Designing an antibody Fv against the toxin RelE

The target is the addiction module toxin RelE from Actinomycetota: MLKSVFRTTQFKKDFKALLKKHYNPDKLRQAIDTLMAQDKQLLSTKYRDHQLTGSWRGYREIHIEGDWLVIYRVEKQELQLVLTRTGSHDDLF

The starting Fv, with its heavy chain (HC) and light chain (LC) each numbered sequentially, is: VH: QVQLVQSGAEVKKPGASVKVSCKAFGYFSDFSPSHWVRQAPGQGLEWVGWIIFLVGFPRYAQKFQGRVTMTRDTSISTAYMELSRLRSDDTAVYYCARQGYLEVVSALVYWGQGTMVTVSS VL: DIQMTQSPSSVSASVGDRVTIACQASQSISNNLNWYQQRPGKAPQLLIYKASNLHSGVPSRFSGSGSGTDFTLTINSLQPEDFATYYCQQYKTQPYTFGGGTKLEIK

Predicted complex (target, then binder):
């Protein structure tokens, strides 16, 4: 179980943009709760959690629903969830 | 222990504004919306809107659009609802409420004690 | 806006009775429905989430059912503490509208 969460400035901007588009924040909160719990089975199945490559090496992504992604990493020394980006593939890549 | 505590009762004249506060004690996620729900005397519950603490982004029921402003102060874990151009049918108890976590993430689990706002000439 | 219609608006019943309260949505809300209990002078309290799941600490005499547009709250074997007003609420789309309430009174 992770101890803390950090939200980058860009993540907050991404989230606000999604709220303007009427995305359901409950879906994001449920996904973040799952990340904080480190429920690896639920992450790998429901959220299709996987590592990213290339310029995103060291980061992971989950799929909330449809084309809605969260890009994150875990700082293992401090057990901190770092929420980096959220949005569609087109927005993030 | 998680708790929501609201500001005290208000008596206002028509045309005035009122600002109700809701202070959260204990842990609440910054992603969790702070909702406002009102109840006129002898009547049912009516959703007014919400604000998300992390980004200060509000949504209002269309009925209140243009008269309601929701804000928050993250440093003191407090949400605010301001209703302007008050009229007698705004007389109600105003509740703040917060959503739960995990399986109850979409339900209003935590409620403040309510703030009576009376609008009379 | 999605309209939520509750029936009946009030009901008188005795301790031990079985009571059923209906809630109808003006369009499909799938299972996006909560039920709340409100005792006089108190804030509402969550009873049931996602149409049929009991919130922690809610007695098993409460049950919820339905999906789509038609939903039911059932209270088996009423107890004195169950005399209150009950509200449904949809959370499919904003505004998150409530039903008009059902007042359950002791006969």
């Amino acid at each position: 179980m992770l101890k803390s969460v950090f939200r980058t400035t860009q993540f907050k901007k991404d989230f606000k943009a999604l709220l303007k588009k009427h995305y359901n924040p409950d879906k994001l909160r449920q996904a973040i709760d799952t990340l904080m719990a480190q429920d690896k089975q639920l992450l790998s199945t429901k959220y299709r959690d996987h590592q990213l490559t290339g310029s995103w090496r060291g980061y992971r992504e989950i799929h909330i629903e449809g084309d809605w992604l969260v890009i994150y990493r875990v700082e293992k020394q401090e057990l901190q969830l770092v929420l980096t980006r959220t949005g569609s593939h087109d927005d993030l890549f | 222990q998680v708790q929501l505590v609201q500001s005290g009762a208000e008596v206002k004249k028509p045309g005035a504004s009122v600002k109700v506060s809701c202070k959260a004690f204990g842990y609440f996620s910054d992603f969790s919306p702070s909702h406002w729900v009102r109840q006129a005397p002898g009547q049912g519950l009516e959703w007014v809107g919400w604000i998300i603490f992390l980004v200060g982004f509000p949504r209002y029921a269309q009925k209140f659009q243009g008269r309601v402003t929701m804000t928050r102060d993250t440093s003191i874990s407090t949400a605010y609802m301001e209703l302007s151009r008050l009229r007698s049918d705004d007389t109600a108890v105003y509740y703040c409420a917060r959503q739960g976590y995990l399986e109850v993430v979409s339900a209003l689990v935590y409620w403040g004690q309510g703030t009576m706002v009376t609008v009379s000439s | 806006d999605i309209q939520m219609t509750q029936s009946p608006s009030s009901v008188s019943a005795s301790v031990g009775d079985r009571v059923t309260i209906a809630c109808q949505a003006s369009q499909s809300i799938s299972n996006n429905l909560n039920w709340y209990q409100q005792r006089p002078g108190k804030a509402p309290q969550l009873l049931i989430y996602k149409a049929s799941n009991l919130h922690s600490g809610v007695p098993s005499r409460f049950s919820g059912s339905g999906s789509g547009t038609d939903f039911t709250l059932t209270i088996n074997s009423l107890q004195p503490e169950d005399f209150a007003t009950y509200y449904c609420q949809q959370y499919k789309t904003q505004p998150y509208t409530f039903g008009g309430g059902t007042k359950l009174e002791i006969k």

Every structure and every effect on binding described here is computed rather than measured.

Round 1 tries HC F57D in CDR-H2, where the phenylalanine lies against the target's Lys16, Leu19 and Lys20. The edit is predicted to be strongly deleterious. The complex can no longer be modelled with confidence. Aspartate might seem a natural partner for lysines, but this patch probably needs a nonpolar surface against the leucine and the lysines' hydrocarbon stems.

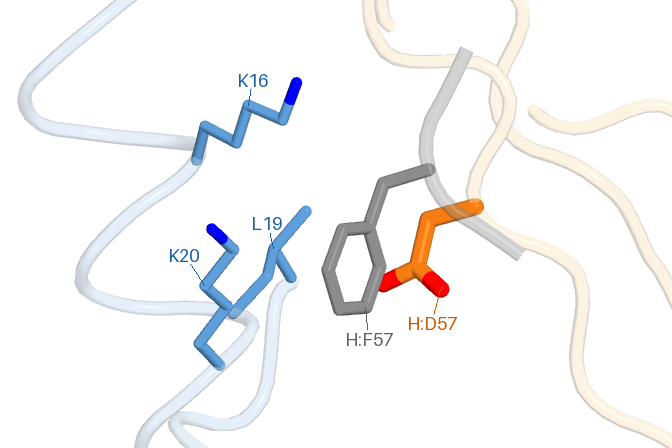
HC F57D beside target Lys16, Leu19 and Lys20, with the old side chain gray, the new one orange and the target's residues blue. Throughout, dashed lines are the polar contacts of just the one model drawn; the text follows the consensus of the predictions, so the two can differ.

Round 2 makes LC Y96R in CDR-L3, replacing a tyrosine with no consistent target contact. The result is a better predicted binder and becomes the current lead. LC Arg96 forms a salt bridge with target Asp26, which apparently outweighs a lost hydrogen bond from HC Arg59 to the backbone of target Lys20.

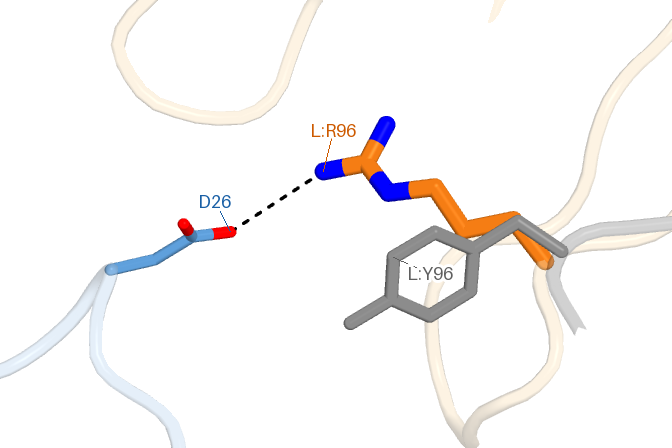
LC Y96R beside target Asp26.

In round 3, HC P33F replaces a CDR-H1 proline that only grazes target Pro25 and Asp26. The predicted effect is negative. The ring rests on target Pro25 and Arg29, and HC Trp50 also reaches that proline, but HC Ser29 and Ser32 both lose target Arg29. The added bulk may displace the loop.

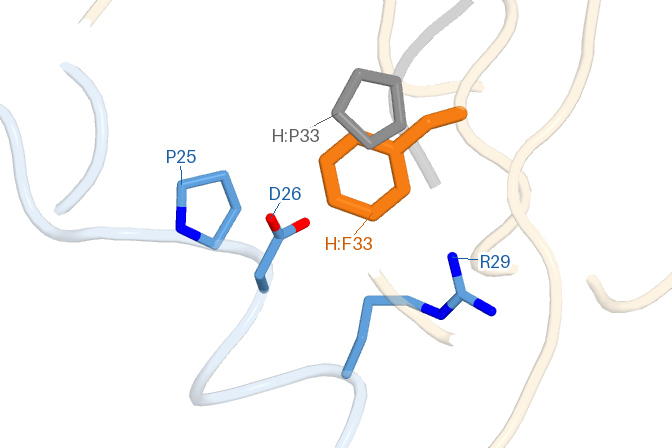
HC P33F with target Pro25, Asp26 and Arg29.

Round 4 combines HC S29F, R59N, G100I and L102E. HC Ser29 touches target Arg29, while HC Arg59 hydrogen-bonds to the backbone of target Leu19 and leans on target His22. The backbones of HC Gly100 and Leu102 hydrogen-bond to target Arg29 and Asp33, respectively. The set is predicted to destabilize the complex greatly. No reliable binding arrangement emerges, and no single edit can be blamed.

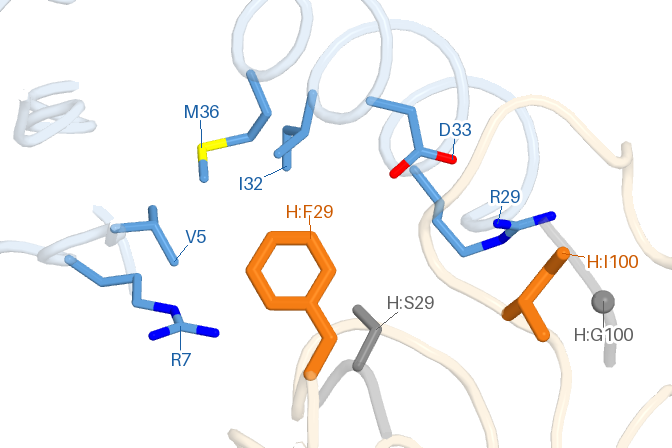
HC S29F and G100I near target Arg7, Arg29, Ile32 and Asp33.

Round 5 tests HC L54R in CDR-H2, where leucine nestles among target Arg7, Lys12 and Phe15. This is a much poorer predicted binder. The new arginine sits close to target Arg7, and CDR-H1 loses packing on target Leu28, Arg29 and Leu83. Repulsion between like charges probably unsettles the neighboring contacts.

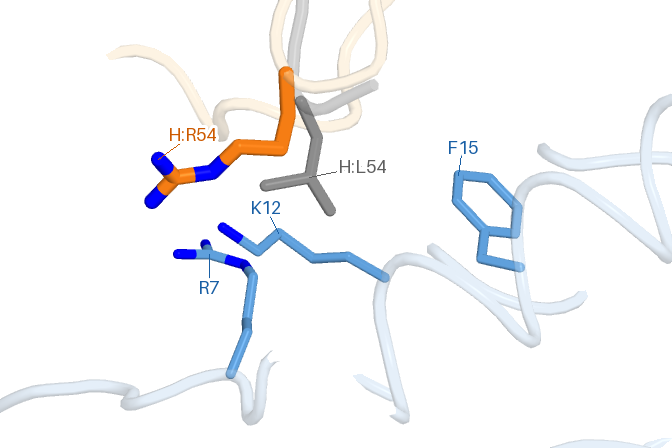
HC L54R with target Arg7, Lys12 and Phe15.

Round 6 returns to the proline bordering target Pro25 and Asp26 with HC P33R. The edit is predicted to be neutral and is not kept. Arginine covers target Pro25 and forms a salt bridge with target Asp26, but HC Ser32 and Gly100 lose their hydrogen bonds to target Arg29. Bulk again seems costly here, though the charge pair may repay it.

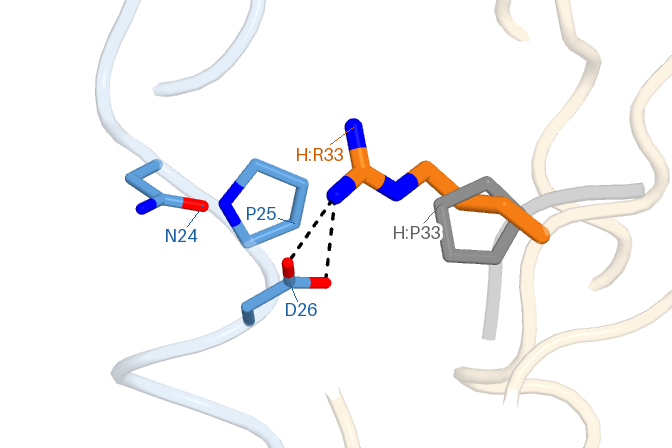
HC P33R with target Asn24, Pro25 and Asp26.

Round 7 joins HC S29N, F57Y, Q99Y and L102M. On the target, the serine touches Arg29, the phenylalanine covers Lys16, Leu19 and Lys20, the glutamine hydrogen-bonds to Asp26, and the leucine meets Asp33. The variant scores far below the current lead. Both tyrosines keep their predecessors' partners, but HC Asn29 and Met102 only brush the target. HC Arg59 loses its bond to target Leu19, and HC Val105 leaves target Arg29. These scattered losses may add up, although no edit is isolated.

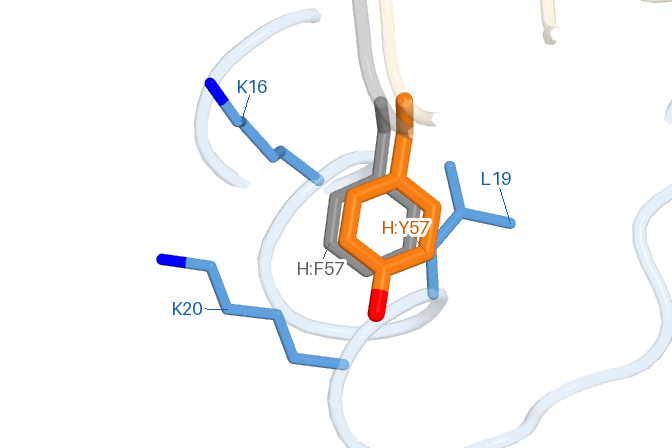
HC F57Y against target Lys16, Leu19 and Lys20.

Round 8 makes HC S106K in CDR-H3, where serine hydrogen-bonds to target Asp26. It is predicted to be deleterious. Lysine lies along that aspartate without forming a salt bridge and hydrogen-bonds to target Gln30 instead. It is probably too long for a partner so close.

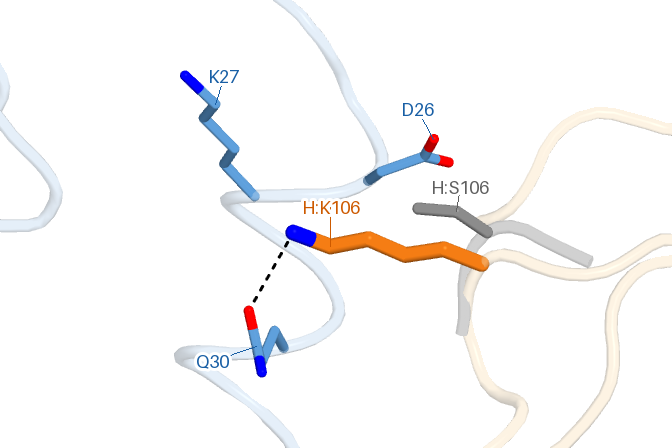
HC S106K with target Asp26, Lys27 and Gln30.

In round 9, HC Q99N shortens another CDR-H3 hydrogen-bond partner of target Asp26. It scores level with the current lead, so glutamine stays. Asparagine preserves the bond, which may be why it is tolerated even as HC Phe31 loses target Leu28 and HC Gly100 loses its bond to target Arg29.

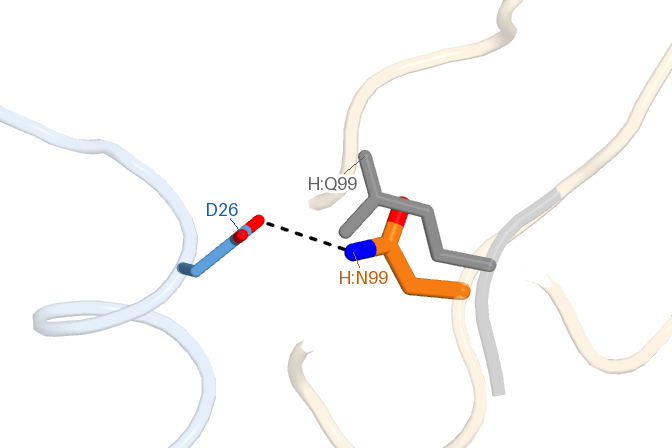
HC Q99N beside target Asp26.

Round 10 tries HC L102Y, at a CDR-H3 leucine that touches target Asp33 and hydrogen-bonds to it through the backbone. Predicted binding is essentially unchanged, and leucine is retained. Tyrosine keeps both contacts, though HC Ser32 loses its bond to target Arg29. A backbone interaction plausibly leaves some freedom in the side chain.

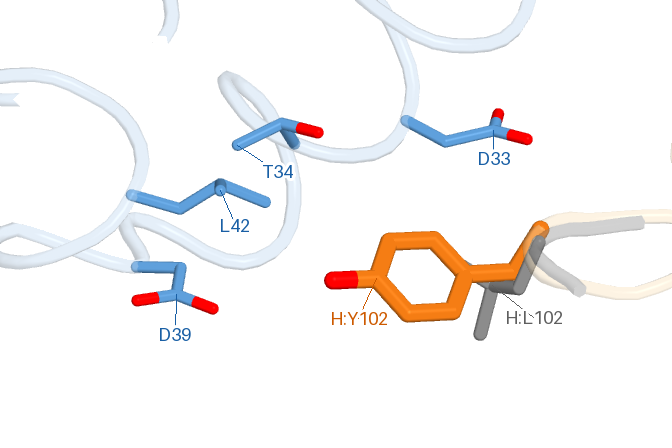
HC L102Y with target Asp33, Thr34, Asp39 and Leu42.

Round 11 makes HC S29K, where the CDR-H1 serine rests on target Arg29. The predicted effect is neutral, and the edit is dropped. Lysine forms a salt bridge with target Asp33. Meanwhile, target Arg29 gains contacts with HC Pro33 and Val105 but loses its hydrogen bond to HC Ser32. The gains and losses appear to cancel.

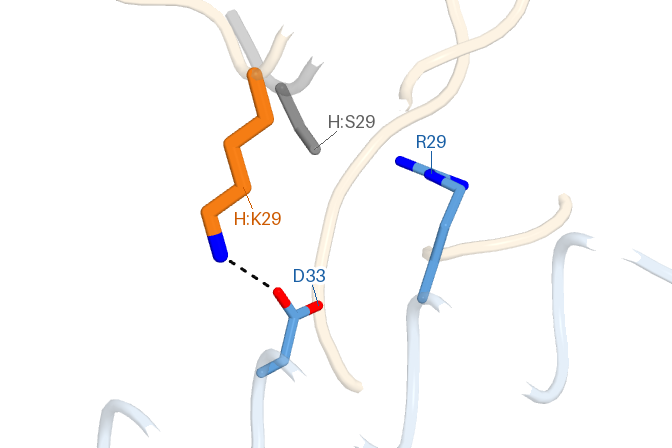
HC S29K with target Arg29 and Asp33.

In round 12, HC Q99K puts a positive charge in place of the amide bonded to target Asp26. The edit is predicted to destabilize the complex severely. Lysine ends up against target Arg29, which loses its contacts with HC Ser32 and Val105, and HC Ser106 lets go of target Asp26. A neutral amide can likely approach the aspartate without being repelled by the adjacent arginine.

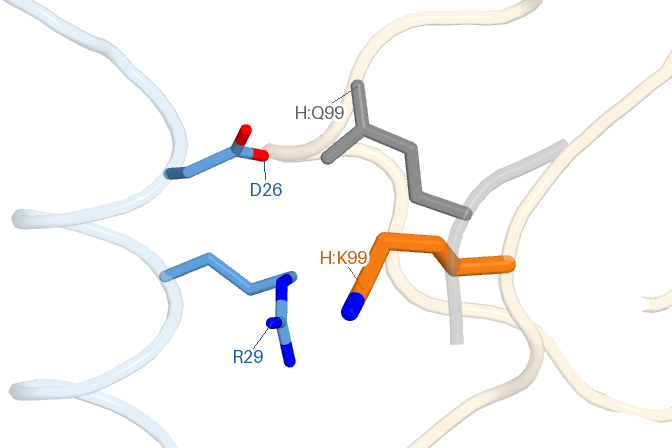
HC Q99K with target Asp26 and Arg29.

Round 13 tests HC V104L, at a CDR-H3 valine with no persistent target contact. The edit is predicted to be beneficial and joins LC Y96R in the current lead. Leucine makes no lasting contact either, so the contacts do not explain the gain.

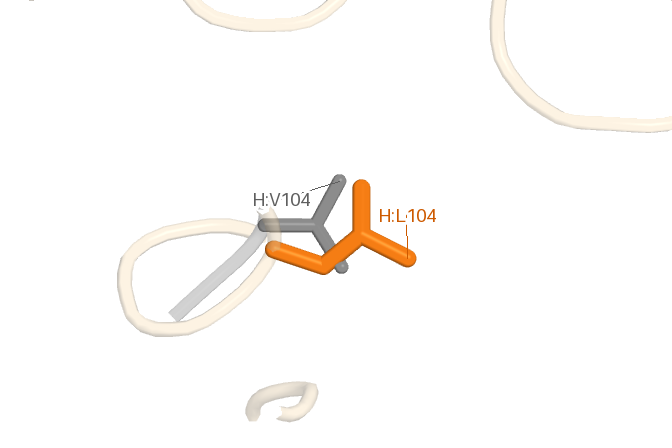
HC V104L, with no target residue near enough to draw.

Round 14 combines HC F31M, S34A, I52V and F53P. HC Phe31 sits among target Arg7, Phe11, Phe15, Ile32 and Leu83, and HC Ile52 touches target Phe15, Leu19 and Pro25. HC Ser34 and Phe53 have no regular target partner. The variant scores above the current lead and replaces it.

HC Met31 now fits against target Phe11, Phe15, Leu28 and Ile32, HC Val52 keeps target Phe15 and Leu19, and HC Val55 gains target Lys16. HC Ala34 and Pro53 still make no steady contact. Flexible methionine may suit the hydrophobic patch, or proline may reshape CDR-H2, but the credit belongs to the set.

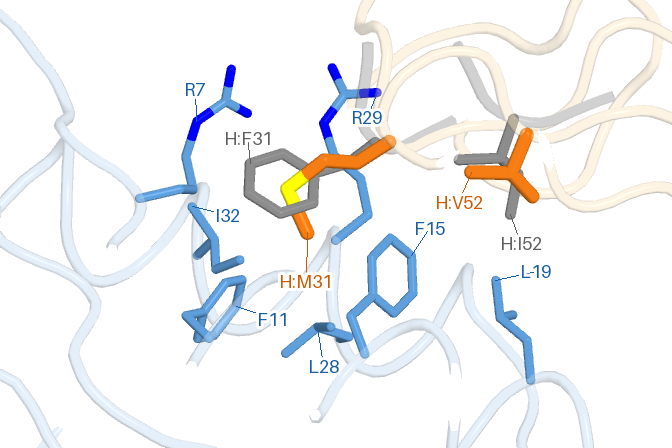
HC F31M and I52V near target Phe11, Phe15, Leu19, Leu28 and Ile32.

Round 15 makes HC Y101I in CDR-H3, where tyrosine just skims target Arg29. It is predicted to be neutral and is not adopted. Isoleucine touches that arginine just as lightly, suggesting that this side chain adds little to the interface.

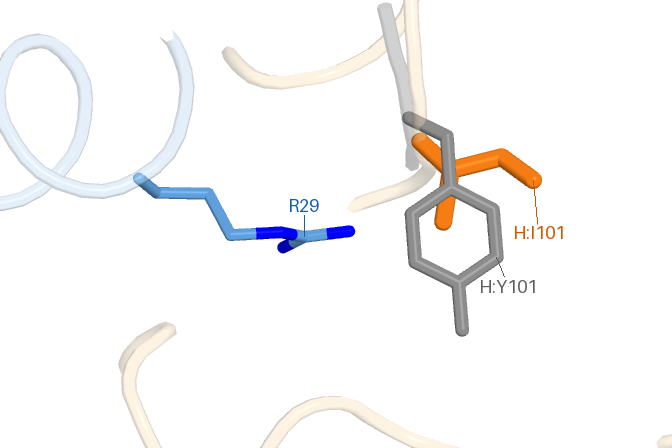
HC Y101I near target Arg29.

Round 16 brings together HC M31L, P33A, Y101F and V105P. On the target, the methionine contacts Phe11, Phe15, Leu28 and Ile32, the proline meets Pro25, the tyrosine grazes Arg29, and the valine lies on Arg29 and Gln30. The predicted effect is strongly negative. HC Leu31 gains target Arg29 but loses target Phe11 and Leu28, HC Ala33 has no stable contact, and HC Pro105 keeps only target Gln30. HC Phe101 remains peripheral. Thinner packing is a plausible cause, though the edits cannot be separated.

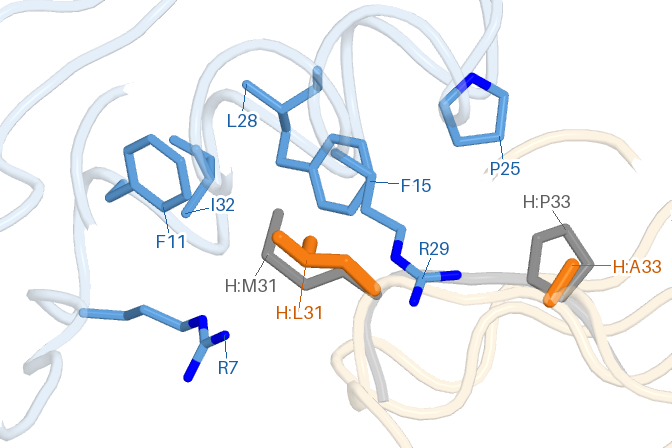
HC M31L and P33A near target Phe11, Phe15, Pro25, Leu28, Arg29 and Ile32.

The best design is the one from round 14, a far better predicted binder than the start, with a confidently modelled interface. It carries LC Y96R and HC F31M, S34A, I52V, F53P and V104L: VH: QVQLVQSGAEVKKPGASVKVSCKAFGYFSDMSPAHWVRQAPGQGLEWVGWIVPLVGFPRYAQKFQGRVTMTRDTSISTAYMELSRLRSDDTAVYYCARQGYLELVSALVYWGQGTMVTVSS VL: DIQMTQSPSSVSASVGDRVTIACQASQSISNNLNWYQQRPGKAPQLLIYKASNLHSGVPSRFSGSGSGTDFTLTINSLQPEDFATYYCQQYKTQPRTFGGGTKLEIK

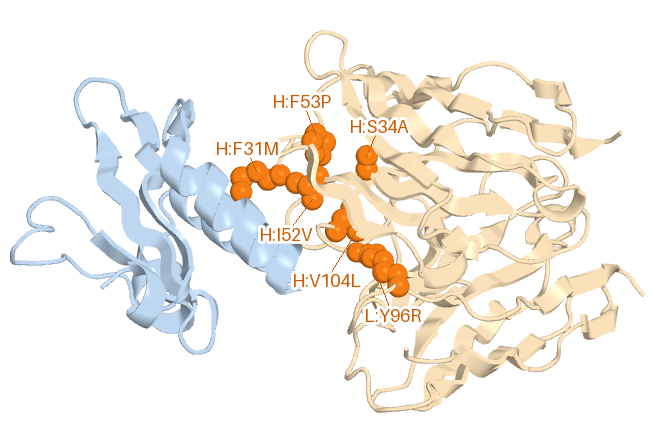
The final complex, with the target pale blue, the binder pale orange and side chains that differ from the start shown as orange spheres.

The predictions favor nonpolar cover for the target's Phe11, Phe15, Leu19, Leu28 and Ile32 and the nearby lysine stems, supplied by HC Met31, Val52, Leu54, Val55 and Phe57. Charged residues fit at the edges, where HC Asp30 pairs with target Arg7 and HC Arg59 hydrogen-bonds to target His22 and the target's Leu19 backbone.

Target Asp26 is the polar anchor, best served in these models by arginine at LC 96, a neutral amide at HC 99 and a small serine at HC 106. The neighboring target Arg29 is held by uncharged HC Ser29, Ser32 and Val105.

The predictions argue against aspartate at HC 57, positive charge at HC 54 or 99 beside the target's arginines, a bulky aromatic at HC 33 and a long lysine at HC 106. They favor a new salt bridge when it comes from a previously unused position and leaves the contacts around target Arg29 intact.